The target is 7-cyano-7-deazaguanine reductase from Thermocladium.

Target sequence: MTSPPKLLCIKARLTDRITINTKMIAICPVTKTLDNYSITIEYKPSCDERDGCTYIELKSLREYLDSFRDRAIYHEDLINELLKDIQDSCDPEELRIVLNSEYMGIRYTVELTA

Starting minibinder sequence: DNVTTRLRIEPNGDALDLTYTIVARLPRGRRLTVILERDGVTTLARARFFLRSAEEMARRVRAFAARQ

All structures and binding outcomes here are computed predictions, not measurements.

## Mutant 1

The starting binder is the first baseline. Its strand residues T33 and R38 hydrogen-bond to the backbone of target E111 and M104, while helix residue A47 has no lasting contact. With T33I, R38K and A47V, is the binder stronger or weaker?

Result: Predicted weaker. I33 adds contact with target E111, but K38 bonds to target G105 instead of M104. Lysine may substitute imperfectly for arginine's longer, branched side chain.

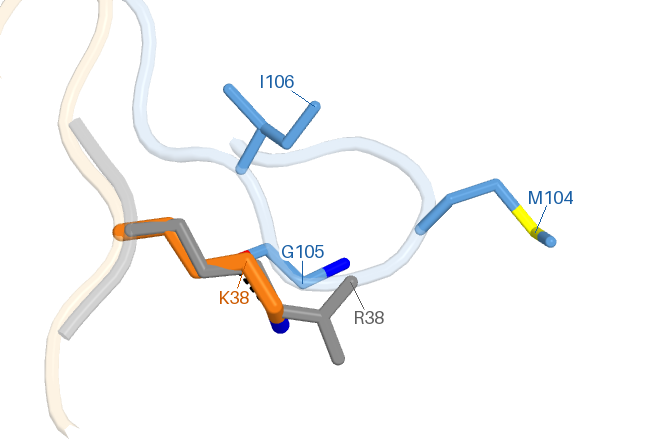
R38K near target M104, G105 and I106, with the old side chain gray, the new orange and target residues blue. Throughout, dashed lines are the polar contacts of just the one model drawn; the text goes by what most predictions agree on, which may be fewer bonds.

## Mutant 2

Binder L32 rests against target L112, F49 against M104 and I106, and M57 against Y108. Are L32K, F49Y and M57E positive, negative or null for affinity?

Result: Strongly negative, as predicted. Y49 keeps its contacts, and K32 and E57 gain hydrogen bonds, but E57 approaches target E76, and binder R60 loses its salt bridge there. Repulsion between the glutamates probably contributes.

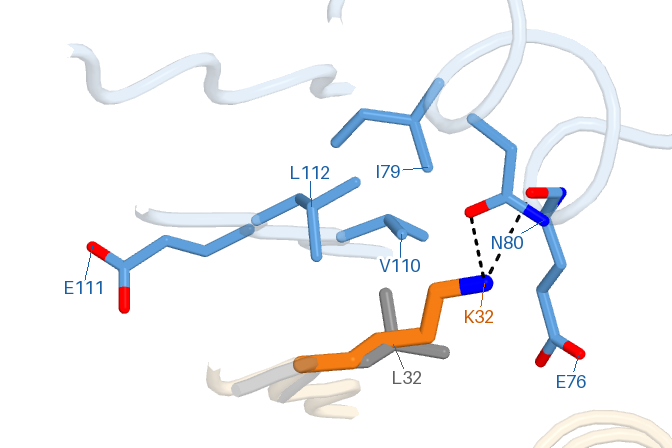
L32K with target E76, N80 and L112.

## Mutant 3

Binder T33 pairs with target E111, F50 touches I106, and terminal Q68 grazes N80. Would T33V, F50M and Q68Y strengthen the grip?

Result: No, the modelled grip weakens. The contacts stay essentially the same and offer no explanation.

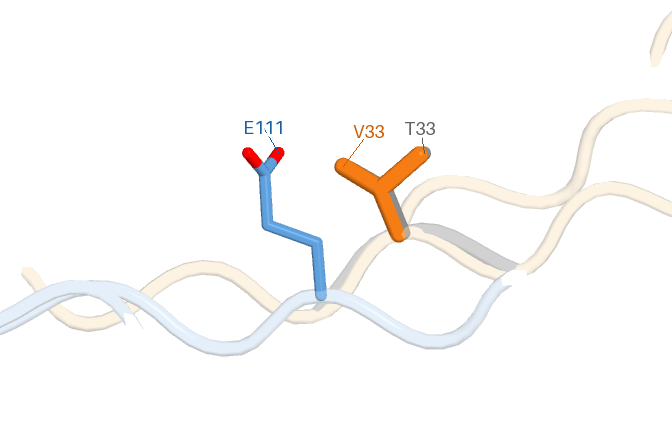
T33V beside target E111.

## Mutant 4

Binder I35 pairs with the backbone of target T109. On the helix, R60 touches target Y74 and salt-bridges E76, while F64 covers E76 and N80. Do I35V, R60A and F64I affect binding at all?

Result: Yes, predicted binding falls sharply. V35 keeps the pairing, but A60 hardly reaches the target, I64 loses target N80, and binder R30 loses its hydrogen bond to N80. The smaller side chains probably leave this patch poorly covered.

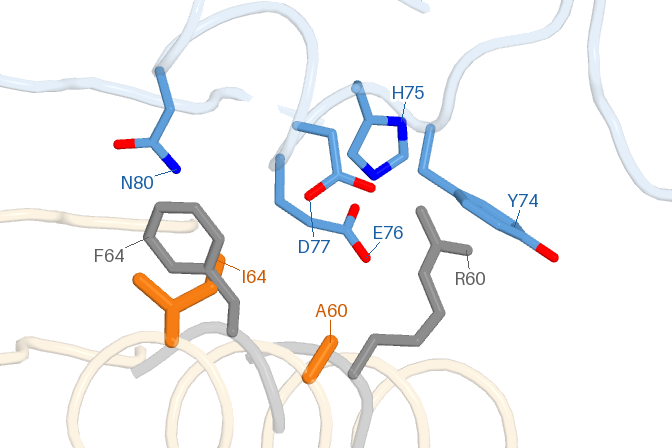
F64I and R60A with target Y74, E76 and N80.

## Mutant 5

Along the binder helix, R46 has no lasting contact, S53 skims target I106 and Y108, and M57 leans on Y108. How do R46E, S53E and M57K change binding?

Result: They boost predicted binding, and all three enter the baseline. E53 settles against target I106, while K57 hydrogen-bonds to H75 and salt-bridges E76. Together with the M57E mutant, this suggests that position 57 suits a positive charge.

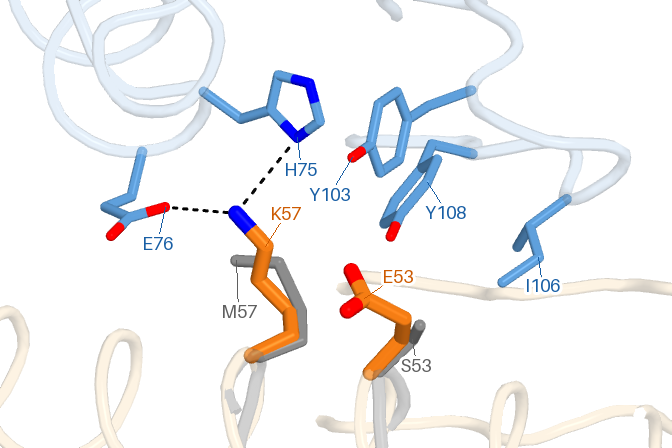
M57K and S53E with target H75, E76 and I106.

## Mutant 6

Binder R31 pairs with the backbone of target T113, L32 touches L112, and Q68 grazes N80. Do R31A, L32F and Q68D give a stronger or weaker binder?

Result: Weaker, in the prediction. A31 keeps the pairing, and F32 additionally reaches target E76, I79 and V110. The ring may crowd this space, though the contacts reveal no clear fault.

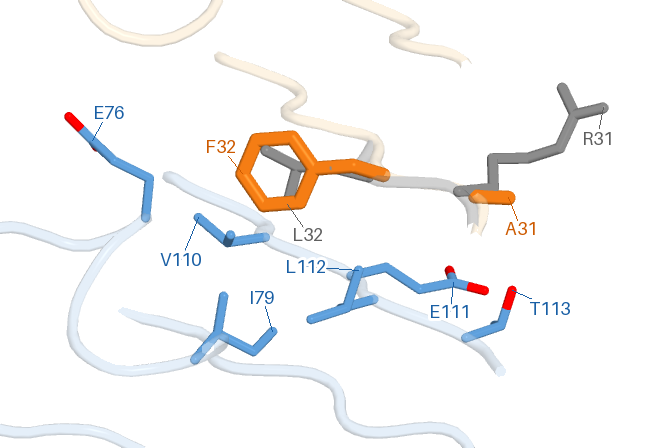
L32F and R31A with target I79, V110, L112 and T113.

## Mutant 7

Binder E53 touches target I106, F64 covers E76 and N80, and Q68 brushes N80. Are E53Y, F64T and Q68M positive, negative or null for affinity?

Result: Markedly negative, by prediction. Y53 adds target Y103, and M68 meets N80 and L112. However, T64 loses N80, as does binder R30. These losses echo the F64I mutant and point to the missing ring.

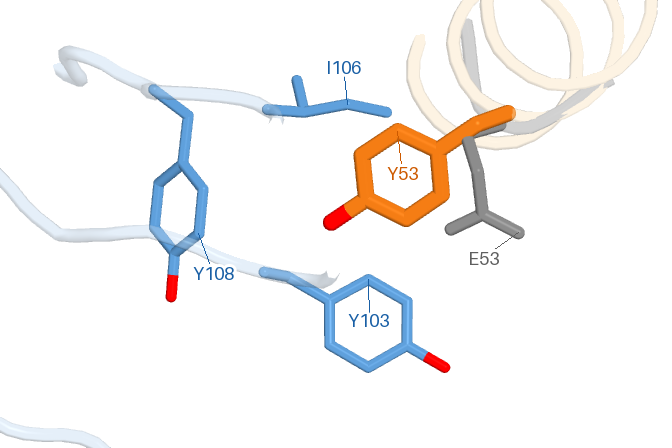
E53Y with target Y103, I106 and Y108.

## Mutant 8

Binder helix residues L51 and A63 have no lasting target contact, while R60 touches target Y74 and salt-bridges E76. Would L51R, R60Q and A63R strengthen the grip?

Result: Yes, the predicted grip strengthens, and all three join the baseline. Q60 keeps target Y74 but gives up E76, binder F64 gains target D77, and neither new arginine engages the target. Binder K57 may already satisfy E76, and extra positive charge may suit this acidic patch from a distance.

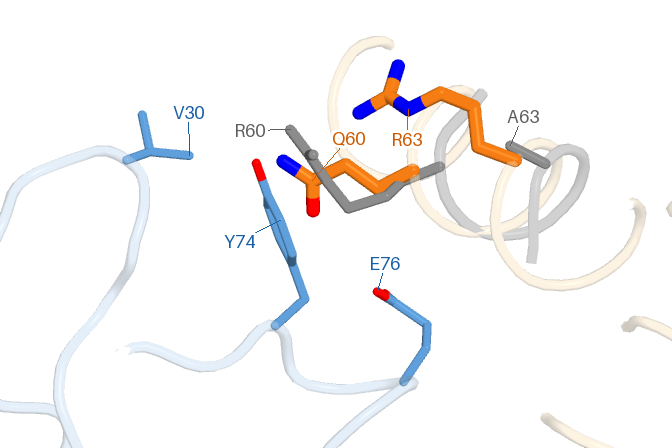
R60Q and A63R with target V30, Y74 and E76.

## Mutant 9

Binder I35 pairs with target T109, L36 touches I106 and Y108, and K57 engages H75, E76 and Y108. Do I35V, L36Y and K57R affect binding at all?

Result: Yes, they greatly weaken modelled binding. Most contacts survive, but R57 leaves target Y108 and binder E37 no longer lies against R107. The bulkier tyrosine and arginine may fit poorly around Y108.

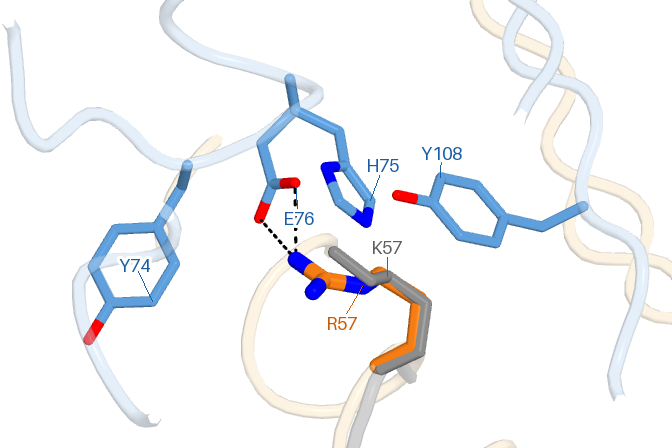
K57R with target H75, E76 and Y108.

## Mutant 10

Binder L26, on a neighboring strand, skims target L112. Loop residue G29 brushes target T113 and A114, and Q68 grazes N80. How do L26E, G29Y and Q68W change binding?

Result: They severely erode predicted binding, leaving no reliable bound structure to inspect. Charging a hydrophobic strand position or replacing a flexible loop glycine could disturb the binder's fold.

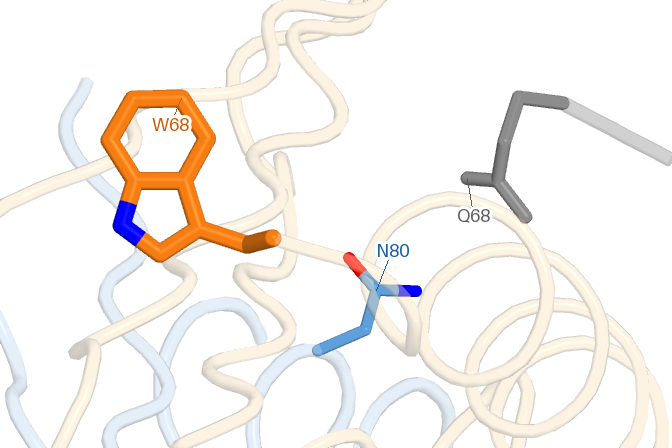
Q68W overlaid on the baseline pose, near target N80.

## Mutant 11

Binder T33 pairs with target E111, E53 touches I106, and Q60 meets Y74. Do T33I, E53A and Q60R give a stronger or weaker binder?

Result: Predicted weaker. I33 adds contact with target E111, and R60 touches E76 without restoring the salt bridge. A53 nearly loses target I106, and binder F64 loses D77. Alanine may be too short at 53.

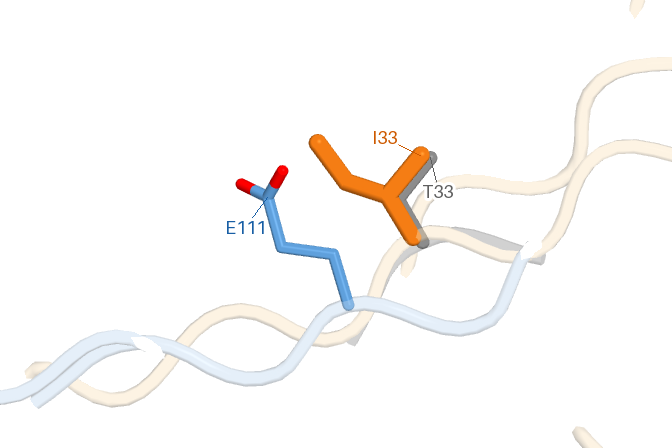
T33I beside target E111.

## Mutant 12

Binder T33 and I35 pair with target E111 and T109, and Q60 meets Y74. Are T33I, I35T and Q60R positive, negative or null for affinity?

Result: Heavily negative in the prediction, with no dependable bound arrangement. Mutant 11 shares T33I and Q60R and suffers less, so suspicion falls on I35T. The strand may need isoleucine's hydrophobic bulk.

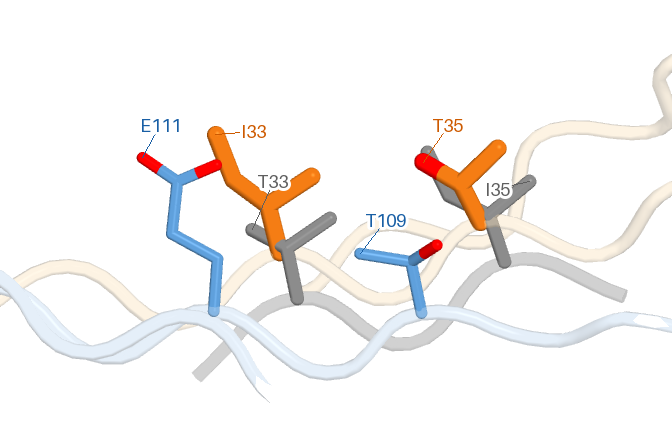
T33I and I35T with target T109 and E111.

## Mutant 13

Binder E37, K57 and R67 form salt bridges with target R107, E76 and D77, respectively. Would E37T, K57R and R67E strengthen the grip?

Result: No, the predicted grip is far weaker. T37 keeps its backbone bond but loses the salt bridge, R57 retains only target E76, and E67 faces the like-charged D77. Spoiling two charge pairs probably explains much of the drop.

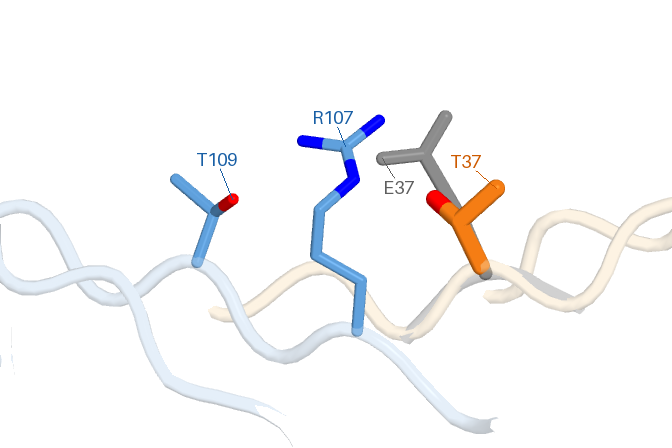
E37T with target R107 and T109.

## Mutant 14

Binder T33 pairs with target E111, F50 touches I106, and helix residue V61 rests against E76. Do T33M, F50M and V61R affect binding at all?

Result: Yes, computed binding drops steeply. M50 still touches target I106, and M33 and binder R31 gain contacts with E111. But R61 scarcely reaches target E76, and binder F64 loses D77. Arginine may not fit valine's compact space, despite the acid nearby.

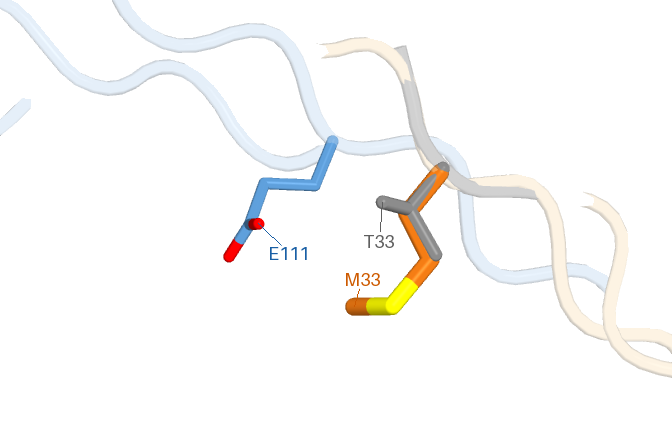
T33M beside target E111.

## Mutant 15

Binder L32 touches target E76 and L112, E37 salt-bridges R107, and R38 bonds to the backbone of M104. How do L32I, E37Q and R38K change binding?

Result: They erode predicted binding. I32 trades target L112 for V110, neutral Q37 loses the salt bridge, and K38 only brushes the target loop. These conservative swaps each give up a specific contact, and any could contribute.

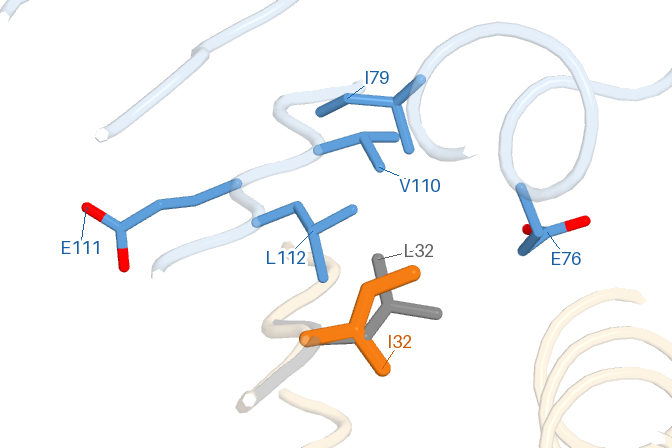
L32I with target E76, V110 and L112.

## Mutant 16

Binder D39 salt-bridges target R107, Q60 meets Y74, and F64 spans E76, D77 and N80. Do D39Q, Q60W and F64N give a stronger or weaker binder?

Result: Much weaker, as modelled. W60 and N64 hydrogen-bond to target E76 and D77, respectively, but Q39 disengages and binder R30 again loses N80. The new bonds apparently cannot replace a charge pair and a broad aromatic contact.

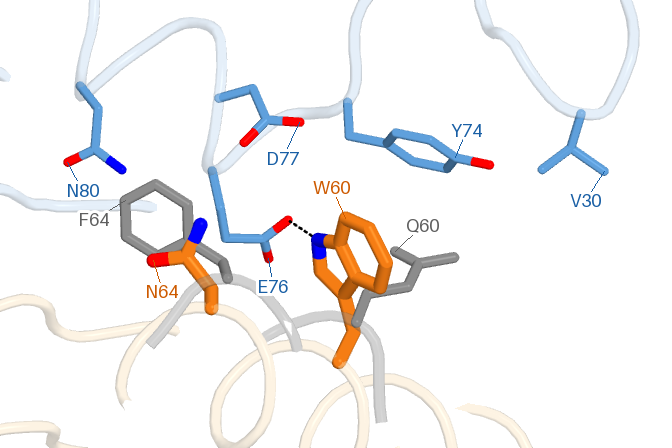
F64N and Q60W with target Y74, E76, D77 and N80.

## Mutant 17

Binder E37 and D39 both salt-bridge target R107, and E53 touches I106. Are E37Q, D39I and E53F positive, negative or null for affinity?

Result: Predicted to be strongly negative. F53 spreads across target Y103, I106 and Y108, and Q37 still hydrogen-bonds to R107, but both salt bridges vanish. Leaving that arginine without an acidic partner is the likely cost.

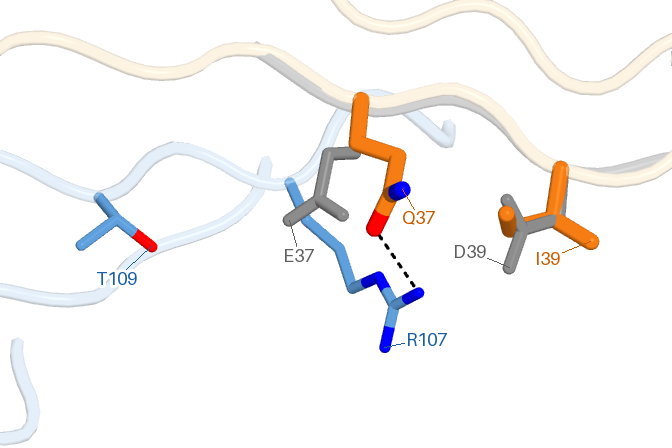
E37Q and D39I with target R107 and T109.

## Mutant 18

Binder L32 touches target E76 and L112, V34 meets V110, and L36 lies against I106 and Y108. Would L32N, V34N and L36F strengthen the grip?

Result: No, the modelled grip weakens greatly. F36 keeps its partners, and N32 and N34 hydrogen-bond to target E111 and Y108, but the L112 contact disappears. Burying polar amides against this hydrophobic surface probably costs more than the bonds repay.

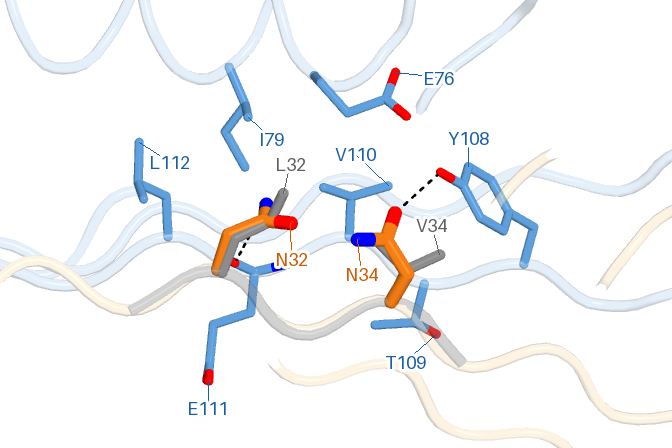
L32N and V34N with target Y108, V110, E111 and L112.

## What the predictions favor

Mutant 8 is the best design overall, carrying R46E, L51R, S53E, M57K, R60Q and A63R. It is predicted to bind far better than the start, with a confidently modelled interface.

Final sequence: DNVTTRLRIEPNGDALDLTYTIVARLPRGRRLTVILERDGVTTLAEARFFRREAEEKARQVRRFAARQ

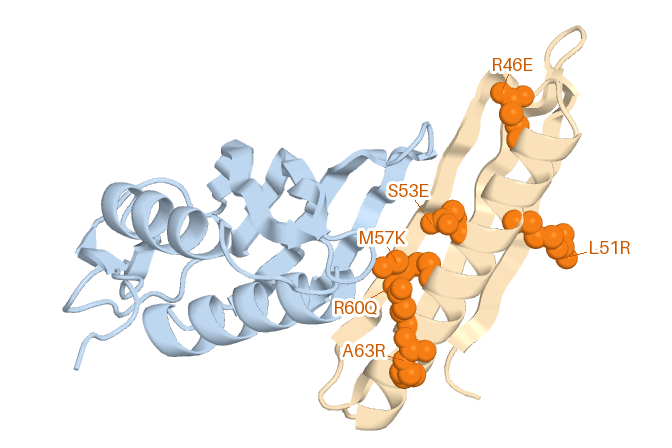
The final complex, with the target pale blue, the binder pale orange and changed side chains as orange spheres.

Because changes come in threes, each position's preference is an inference. The predictions favor a binder strand whose residues 31, 33, 35 and 37 pair with the backbone of target T113, E111, T109 and R107. Between them, aliphatic L32, V34 and L36 cover the target's hydrophobic surface. Binder T33 and I35 are best retained, as are acidic E37 and D39 for target R107, and R30 and R38 for hydrogen bonds to target N80 and M104.

On the binder helix, the predictions favor F49, F50 and E53 against target I106, K57 and R67 opposite target E76 and D77, Q60 against target Y74, compact V61, and aromatic F64 across target E76, D77 and N80. They disfavor acids facing those target acids, neutral residues at 37 and 39, polar or bulky replacements at 32, 34 and 36, and smaller side chains at 64, even when such changes bring new contacts.